Side-chain substitutions in a minibinder against a Cytophagales c-type cytochrome

The surface covered by the binder took in the cytochrome's N-terminal helix, a second helix bearing aromatic and small polar side chains, and loops and helical turns from further along the chain. The binder was a helical protein of 93 residues. All structures and binding outcomes here were computed, and none was measured experimentally.

Target sequence: MLKFRKIVQYAVTTSTPKESTAFGRYLATTCQSCHRQDLKGGAPMAPGYPPVPDISATGAPGKWSQAEFIATLRSGKTPEGKALRNEFMPWQNIAYFSDDELHAIRSYLLSVY

Starting binder: SEEREREARIFKIMMPIPLEIVIAMAKREGGPLSPEVIRWAEEQIRRLKDEDLDPREFADEAQERLKKFESSKDLSDDLKDFLERFLAVLKAQ

In silico complex, binder last:
């Protein structure tokens, strides 16, 4: 059994919040490309780009239900009515994650304060 | 097999994002300072869309290519370090 495959197996079988958080930590690596390792965001990625928002428990996702989080990443529109522009936040790539994968991502993001 | 299909799907979702960061940062550092890096990253994004890639083979190939890029001219040390860690995460899958 591979170390990663063990983590994935736990998450796939409706694991405890701890195992789901570990799977989410792996998936969220791609979020950290822009939102930084601490998920707090920061300066724009390039000239003309907006600042990168905090997506940890202290950011906007901390205020969203699971359903709202998934809907945001599937539609590109936040519960507050704000549109995510794909060129600045690639939600269309992230939308290909399954519901369980998005749930795992959310679990990890909300474990960070 | 189903686990491998899931891993391949997740790989195709995750990998393009840091590659787009590479392109944006290369353009930011004084314009086309690293056209080679931009062309490489754009080709990898095309490959991720068009080809059936093995994540571990991709990661090995990418890590070898990163060794050829000059940190002061092509990629910053911070971005190279992030990419190495990202690729290592993919290989551990």
């Amino acid at each position: 059994m591979l170390k990663f495959r063990k983590i994935v197996q736990y998450a796939v079988t409706t694991s405890t919040p701890k195992e789901s958080t570990a799977f989410g930590r792996y998936l969220a690596t791609t979020c950290q490309s822009c939102h930084r390792q601490d998920l707090k965001g920061g300066a724009p990625m390039a000239p003309g780009y907006p600042p990168v928002p905090d997506i940890s428990a202290t950011g906007a996702p901390g205020k969203w239900s699971q359903a709202e989080f998934i809907a945001t990443l599937r539609s590109g529109k936040t519960p507050e009515g704000k549109a995510l522009r794909n060129e600045f936040m690639p939600w269309q790539n992230i939308a290909y994650f399954s519901d369980d994968e998005l749930h795992a991502i959310r679990s990890y993001l909300l474990s960070v304060y | 097999s189903e686990e491998r299909e899931r891993e391949a799907r997740i790989f195709k979702i995750m990998m393009p994002i840091p590659l787009e960061i590479v392109i944006a940062m290369a353009k930011r550092e004084g314009g086309p300072l690293s056209p080679e890096v931009i062309r490489w990253a754009e080709e990898q994004i095309r490959r991720l869309k068009d080809e059936d890639l093995d994540p571990r083979e991709f990661a090995d190939e990418a890590q070898e290519r990163l060794k050829k890029f000059e940190s002061s001219k092509d990629l910053s040390d911070d971005l190279k370090d992030f990419l190495e860690r990202f690729l290592a995460v993919l290989k551990a899958q």

Every substitution was made in the binder. Each variant was built on and compared with the template, meaning the best design up to that point. The starting template met the target through its helices 1 and 4.

Variant 1. Against the template, arginine 9 to histidine with phenylalanine 86 to arginine was predicted to give a far poorer binder. In helix 1, Arg9 had formed a salt bridge with target Glu101 and a hydrogen bond to the backbone of target Tyr96. The shorter, mostly neutral histidine kept only a hydrogen bond to Glu101. In helix 4, Arg86 hydrogen-bonded to target Thr29 but replaced an aromatic ring that had covered Thr29 and Thr30. Either change could have been responsible.

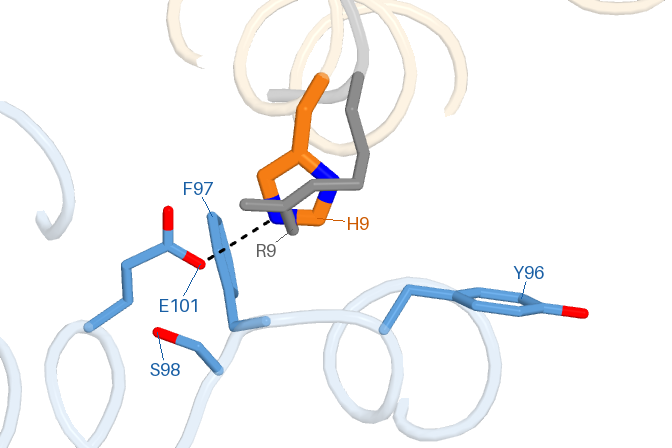
Arginine 9 to histidine near target Tyr96 and Glu101, with the old side chain gray, the new one orange and target residues blue. Only one of the repeated predictions is pictured each time, with dashes for its possible hydrogen bonds; the discussion ignores those that don't recur across predictions.

Variant 2. Following glutamate 7 to alanine, the modelled complex was much less stable. Glu7, in helix 1, had paired with target Arg5, whereas alanine found no lasting partner. The binder shifted, and its Met14 lost contact with target Tyr26 and a backbone hydrogen bond to target Thr30. The salt bridge may have helped hold this pose.

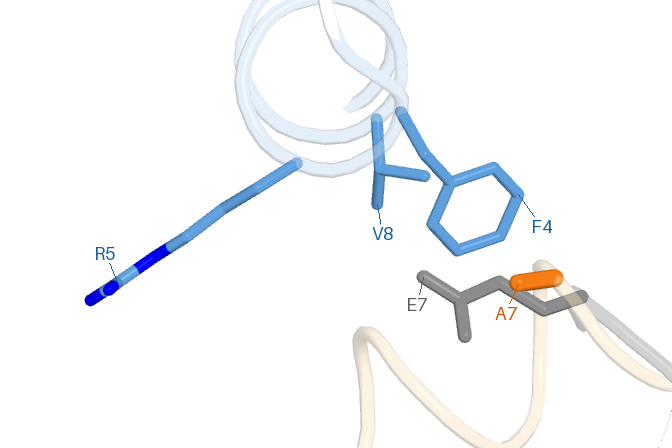
Glutamate 7 to alanine beside target Phe4, Arg5 and Val8.

Variant 3. Glutamate 7 to lysine likely disfavored complex formation, and strongly so, according to the prediction. Lysine put a positive charge where the partner of target Arg5 had been and made no consistent contact. The binder again moved and lost the Met14 hydrogen bond. Since alanine had also fared badly, the missing acid was a simpler explanation than repulsion.

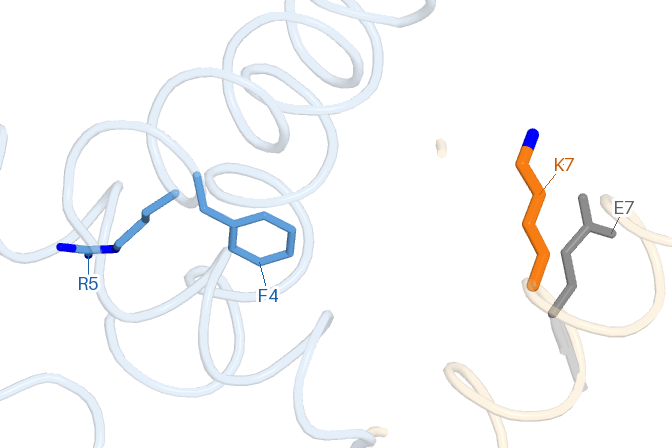
Glutamate 7 to lysine beside target Phe4 and Arg5.

Variant 4. The substitutions isoleucine 10 to glycine and arginine 85 to leucine sharply reduced predicted affinity. Ile10, in helix 1, had nestled among target Phe23, Tyr26, Leu27, Phe97 and Glu101, while Arg85, in helix 4, had no regular partner. The variant could not be placed reliably on the target. Glycine removes a hydrophobic side chain and weakens helices, making it the likelier cause, though it was not tested alone.

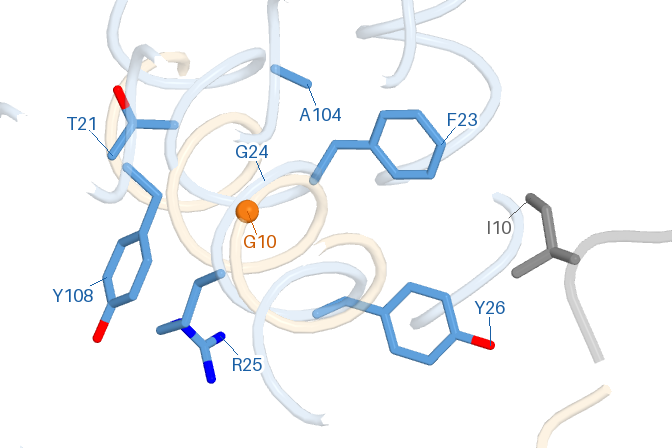
Isoleucine 10 to glycine, laid onto the earlier design's pose near target Phe23 and Tyr26.

Variant 5. For leucine 90 to glutamine, the computed binding verdict was neutral. Leu90, in helix 4, had only grazed target Tyr26, and glutamine made no lasting contact. The pose shifted and binder Gln93 left Tyr26, so this edge of the interface appeared tolerant. The template was kept.

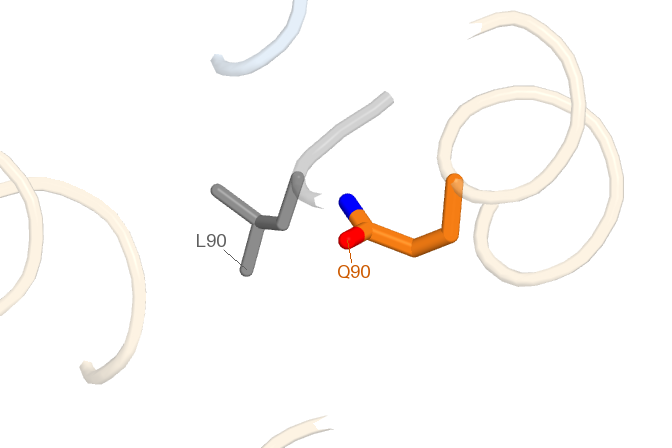
Leucine 90 to glutamine, with the old binder laid onto the new pose and no target residue near enough to draw.

Variant 6. With arginine 6 to phenylalanine and arginine 85 to asparagine, predicted binding went down steeply. Arg6, in helix 1, had lain against target Phe23 and formed a salt bridge with target Glu101. Phenylalanine gave up that bridge for contacts with target Val8, Phe23 and Tyr26. Neither residue at position 85 engaged the target. The binder shifted and Met14 lost its hydrogen bond, perhaps because of the rigid ring, but the two substitutions could not be separated.

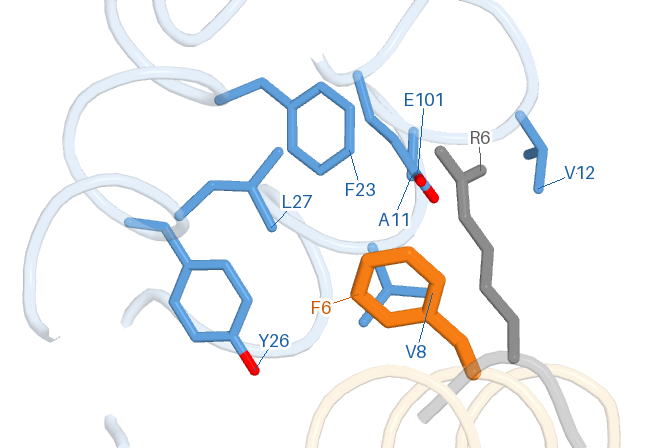
Arginine 6 to phenylalanine among target Val8, Phe23, Tyr26 and Glu101.

Variant 7. Against the template, proline 55 to valine was predicted to give a better binder. Neither residue, in helix 3, made sustained contact with the target, so the effect was presumably indirect. Valine restores a backbone NH and may have let the helices settle differently. In the shifted pose, binder Ile10 reached target Phe4, binder Ile21 reached target Pro90, and the backbone of binder Ala24 hydrogen-bonded to target Tyr49. Binder Phe86 left target Thr29 and Thr30. This variant became the template.

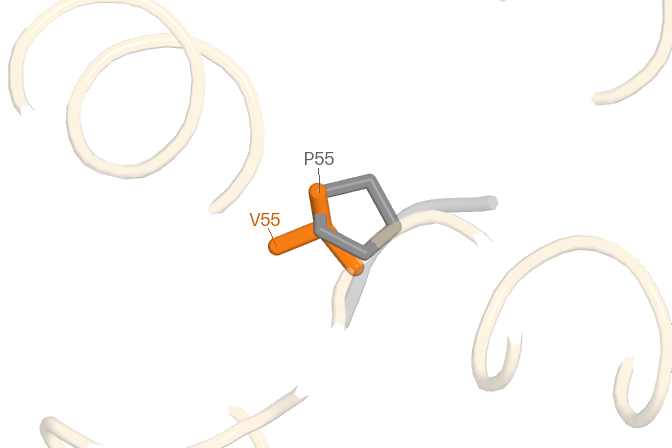
Proline 55 to valine, with no target residue near enough to draw.

Variant 8. Following arginine 9 to lysine and arginine 85 to tyrosine, the modelled complex was far less stable. In the new template, Arg85 hydrogen-bonded to the backbone of target Ser33. Tyrosine stayed against Ser33 but bonded to the backbone of target Thr29. Lys9 kept the positive charge yet lost the salt bridge to target Glu101, possibly for want of arginine's reach and broad guanidinium group. The binder adopted a different pose, which could not be assigned to either substitution.

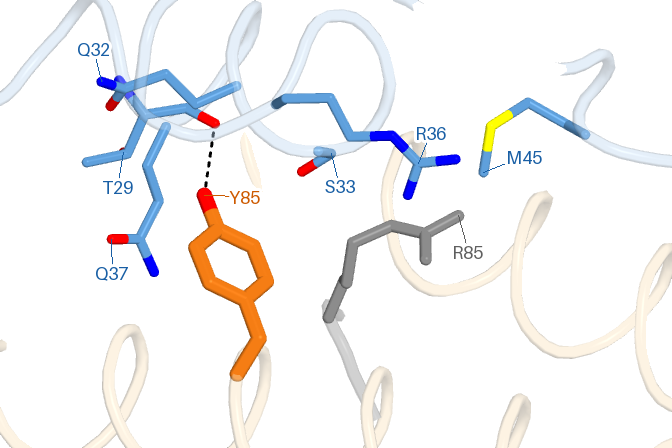
Arginine 85 to tyrosine near target Thr29, Ser33 and Arg36.

Variant 9. Glutamate 3 to aspartate with proline 18 to threonine was expected to strongly disfavor complex formation. Both helix 1 positions were marginal. Glu3 had brushed target Phe4 and Arg5, and Asp3 brushed target Val8; Pro18 and Thr18 each skimmed target Ser33. Binder Ile10 lost target Glu101 and binder Ile21 lost target Cys34, but the contacts did not readily explain so large a drop.

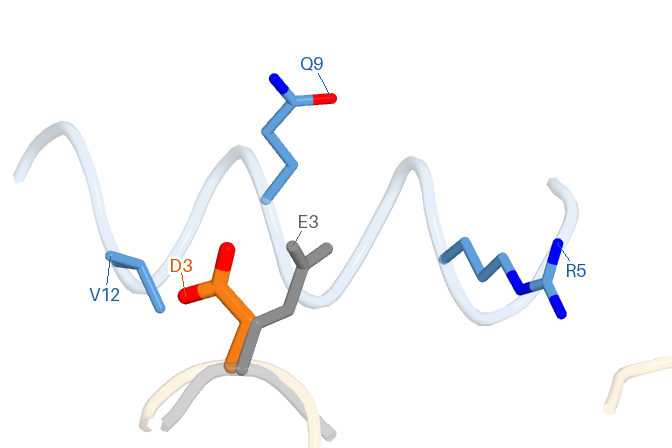
Glutamate 3 to aspartate near target Arg5, Gln9 and Val12.

Variant 10. The glutamate 7 to alanine substitution, now made in the Val55 template, was about neutral for predicted affinity. Here Glu7 had rested against target Phe4 rather than pairing with target Arg5. Alanine kept that contact and added target Ile7. With no salt bridge to lose, a substitution that had been costly in variant 2 was apparently harmless. The template was retained.

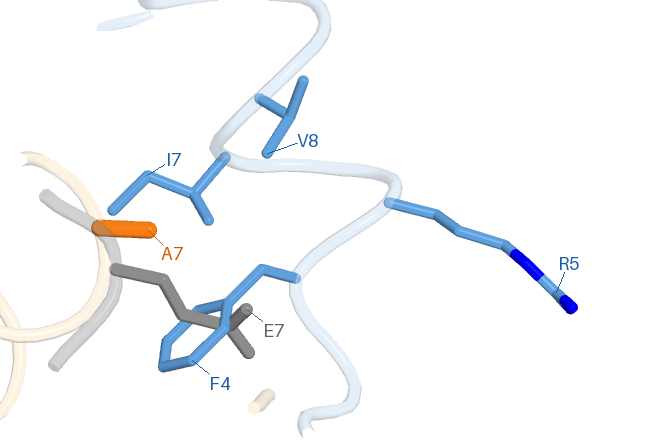
Glutamate 7 to alanine near target Phe4, Arg5, Ile7 and Val8.

Variant 11. For glutamate 7 to tyrosine with methionine 25 to tryptophan, the computed verdict was strongly unfavorable. Tyr7 left target Phe4 and only skimmed target Tyr26. Met25, in helix 1, had fitted against target Met45 and Tyr49, with a backbone hydrogen bond to the latter. Tryptophan touched target Ala46 and Tyr49 but lost Met45 and the bond. The pose shifted, suggesting that one or both rings were too bulky.

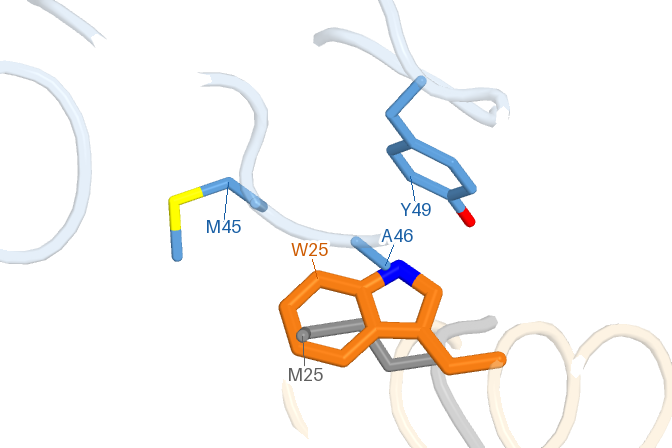
Methionine 25 to tryptophan beside target Met45, Ala46 and Tyr49.

Variant 12. With arginine 85 to glutamate, predicted binding fell a long way. Arg85 had sat close to target Arg36, so an acid might have seemed a better match. Yet no salt bridge formed, the contacts with target Ser33 disappeared and the binder moved. Arginine's length and its hydrogen bond to the Ser33 backbone, which a carboxylate cannot donate, probably outweighed the nearby like charge.

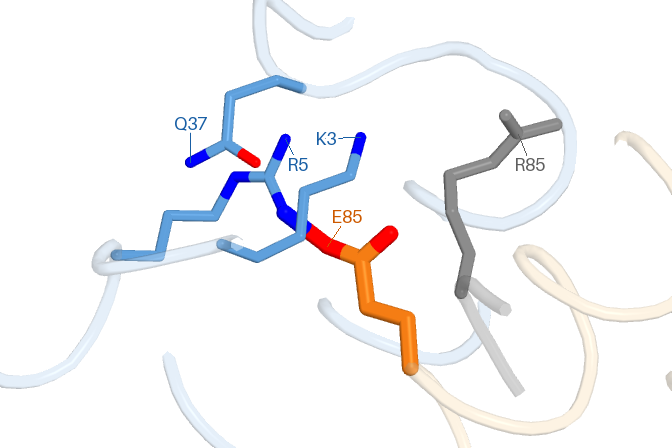
Arginine 85 to glutamate, with the old binder laid onto the new pose and target Lys3, Arg5 and Gln37 drawn.

Variant 13. Against the template, arginine 6 to leucine was predicted to leave binding essentially unchanged. Arg6 had contacted target Val12 and Phe23 and paired with target Glu101. Leucine instead lay against target Phe4 and Ala11. New hydrophobic contact may have offset the lost salt bridge, which seemed dispensable in this setting. The substitution was not carried forward.

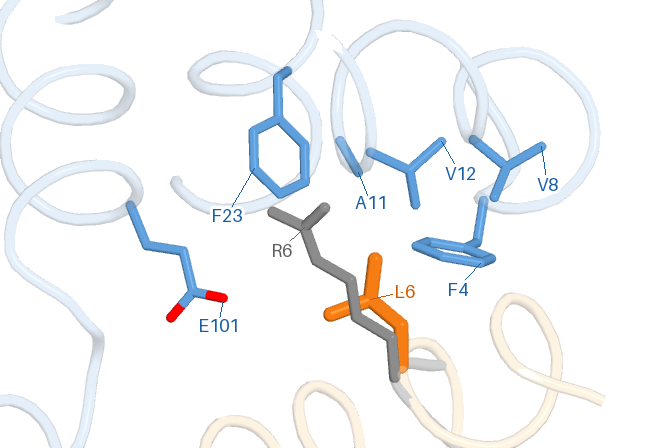
Arginine 6 to leucine among target Phe4, Ala11, Val12, Phe23 and Glu101.

Variant 14. Following glutamate 7 to isoleucine, the modelled complex was much less stable. Isoleucine lost the contact with target Phe4 and came only just within reach of target Tyr26, while binder Ile10 parted from target Phe4 and Glu101. Alanine had been tolerated in this template, so the lost charge was an unlikely cause. The β-branched side chain may have fitted poorly against the target's N-terminal helix.

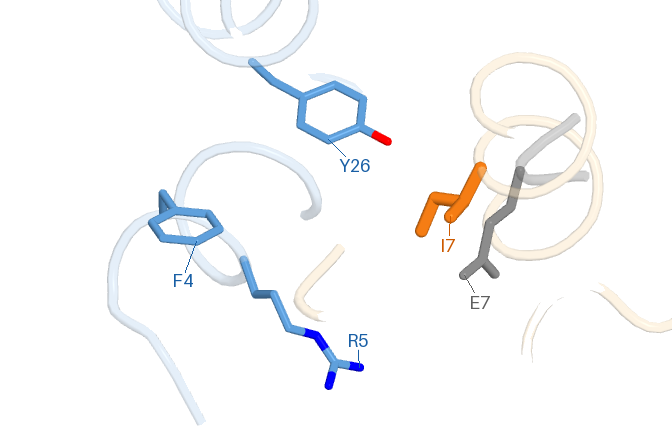
Glutamate 7 to isoleucine near target Phe4, Arg5 and Tyr26.

Variant 15. Isoleucine 17 to phenylalanine with alanine 24 to threonine was computed to disfavor complex formation heavily. Ile17, midway along helix 1, had sat among target Thr30, Pro90, Asn93 and Ile94; phenylalanine exchanged Asn93 for target Met89. Thr24 hydrogen-bonded to the backbone of target Glu87, but binder positions 24 and 25 both lost their backbone bonds to target Tyr49. Extra bulk at either site may have pushed the helix off that loop.

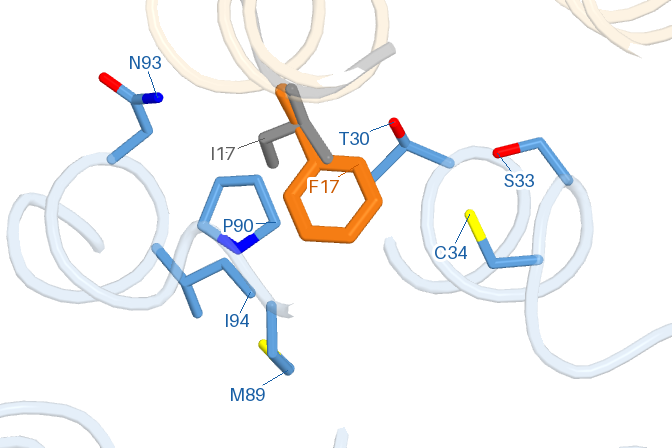
Isoleucine 17 to phenylalanine among target Thr30, Met89, Pro90, Asn93 and Ile94.

Variant 16. The substitutions arginine 28 to glutamine and glutamine 93 to lysine greatly reduced predicted affinity. In helix 1, Gln28 preserved arginine's contact with target Tyr49 and added a hydrogen bond to the backbone of target Pro47. At the binder's C-terminus, Gln93 had lain against and hydrogen-bonded to target Tyr26, whereas lysine merely approached the like-charged target Arg5. The contacts pointed to position 93, although it was not varied alone.

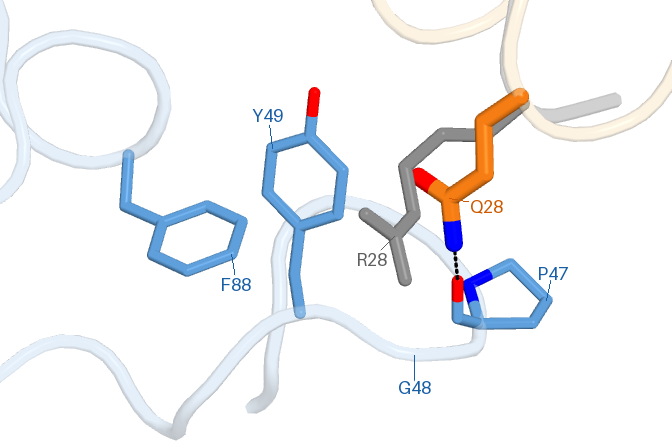
Arginine 28 to glutamine beside target Pro47, Gly48, Tyr49 and Phe88.

Variant 17. For proline 16 to serine with glutamate 20 to glutamine, the computed verdict was favorable. Both original helix 1 residues had only grazed target Asn93. Serine pressed against it and formed a hydrogen bond, as its hydroxyl can and a proline ring cannot. Gln20 removed a negative charge and lightly touched target Pro90 and Asn93. The new bond was a plausible source of the gain, but the credit belonged to the pair, which entered the template together.

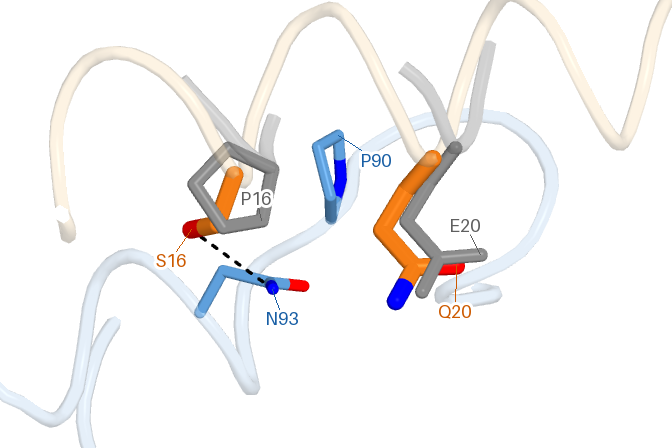
Proline 16 to serine and glutamate 20 to glutamine beside target Pro90 and Asn93.

Variant 18. With isoleucine 17 to methionine and arginine 85 to serine, predicted binding dropped sharply. Methionine kept isoleucine's contacts with target Pro90 and Ile94 and added target Thr30, while serine preserved the hydrogen bond to the backbone of target Ser33. That bond was therefore not enough to sustain the design. Binder Ile10 lost target Phe23 and binder Met14 lost target Phe97, hinting at a looser hydrophobic center, but the local contacts did not explain the decline.

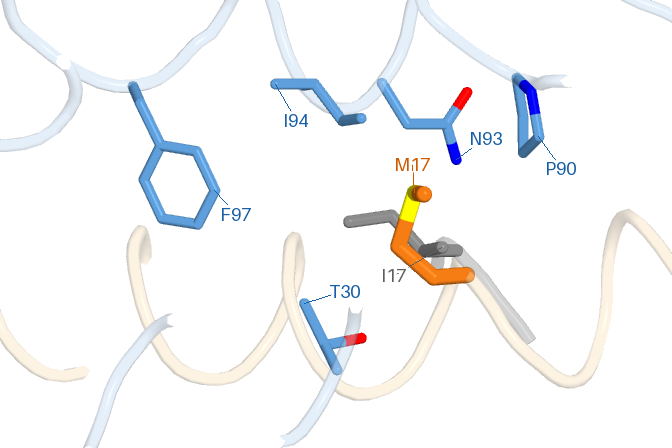
Isoleucine 17 to methionine among target Thr30, Pro90, Asn93, Ile94 and Phe97.

The best design overall was variant 17, which carried proline 55 to valine, proline 16 to serine and glutamate 20 to glutamine. It was predicted to bind far better than the starting design, with a confidently modelled interface.

Final binder: SEEREREARIFKIMMSIPLQIVIAMAKREGGPLSPEVIRWAEEQIRRLKDEDLDVREFADEAQERLKKFESSKDLSDDLKDFLERFLAVLKAQ

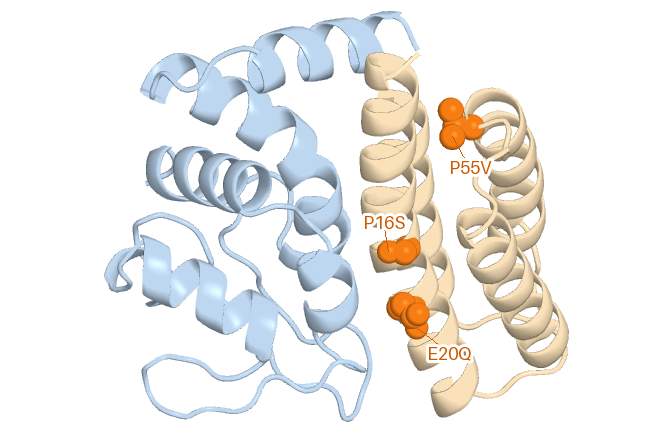
The final complex, with the target pale blue, the binder pale orange and side chains that differ from the start as orange spheres.

For this target, the predictions favored an aliphatic stripe along binder helix 1. Ile10, Ile13 and Met14 covered the patch formed by target Phe23, Tyr26, Leu27, Tyr96 and Phe97, and Ile17 and Ile21 met target Pro90, Ile94 and Cys34. Further along, small Ala24 and flexible Met25 suited the loop around target Tyr49, and Phe82 of helix 4 covered target Ser33, Cys34 and Met45.

Around that stripe, the favored designs had arginine at binder position 9 for target Glu101, serine at 16 with glutamine at 20 beside target Asn93, arginine at 85 for the backbone of target Ser33, and glutamine at 93 for target Tyr26. Valine was preferred to proline at 55, away from the interface. Leucine at 6 and glutamine at 90 were tolerated where tried, as was alanine at 7 once the pose no longer used that salt bridge.

The predictions argued against lysine or isoleucine at binder position 7 and an acid at 85. Less certainly, because they came in pairs, they also argued against glycine at 10, replacing Arg9 or Ile17, and extra bulk at 24 or 25.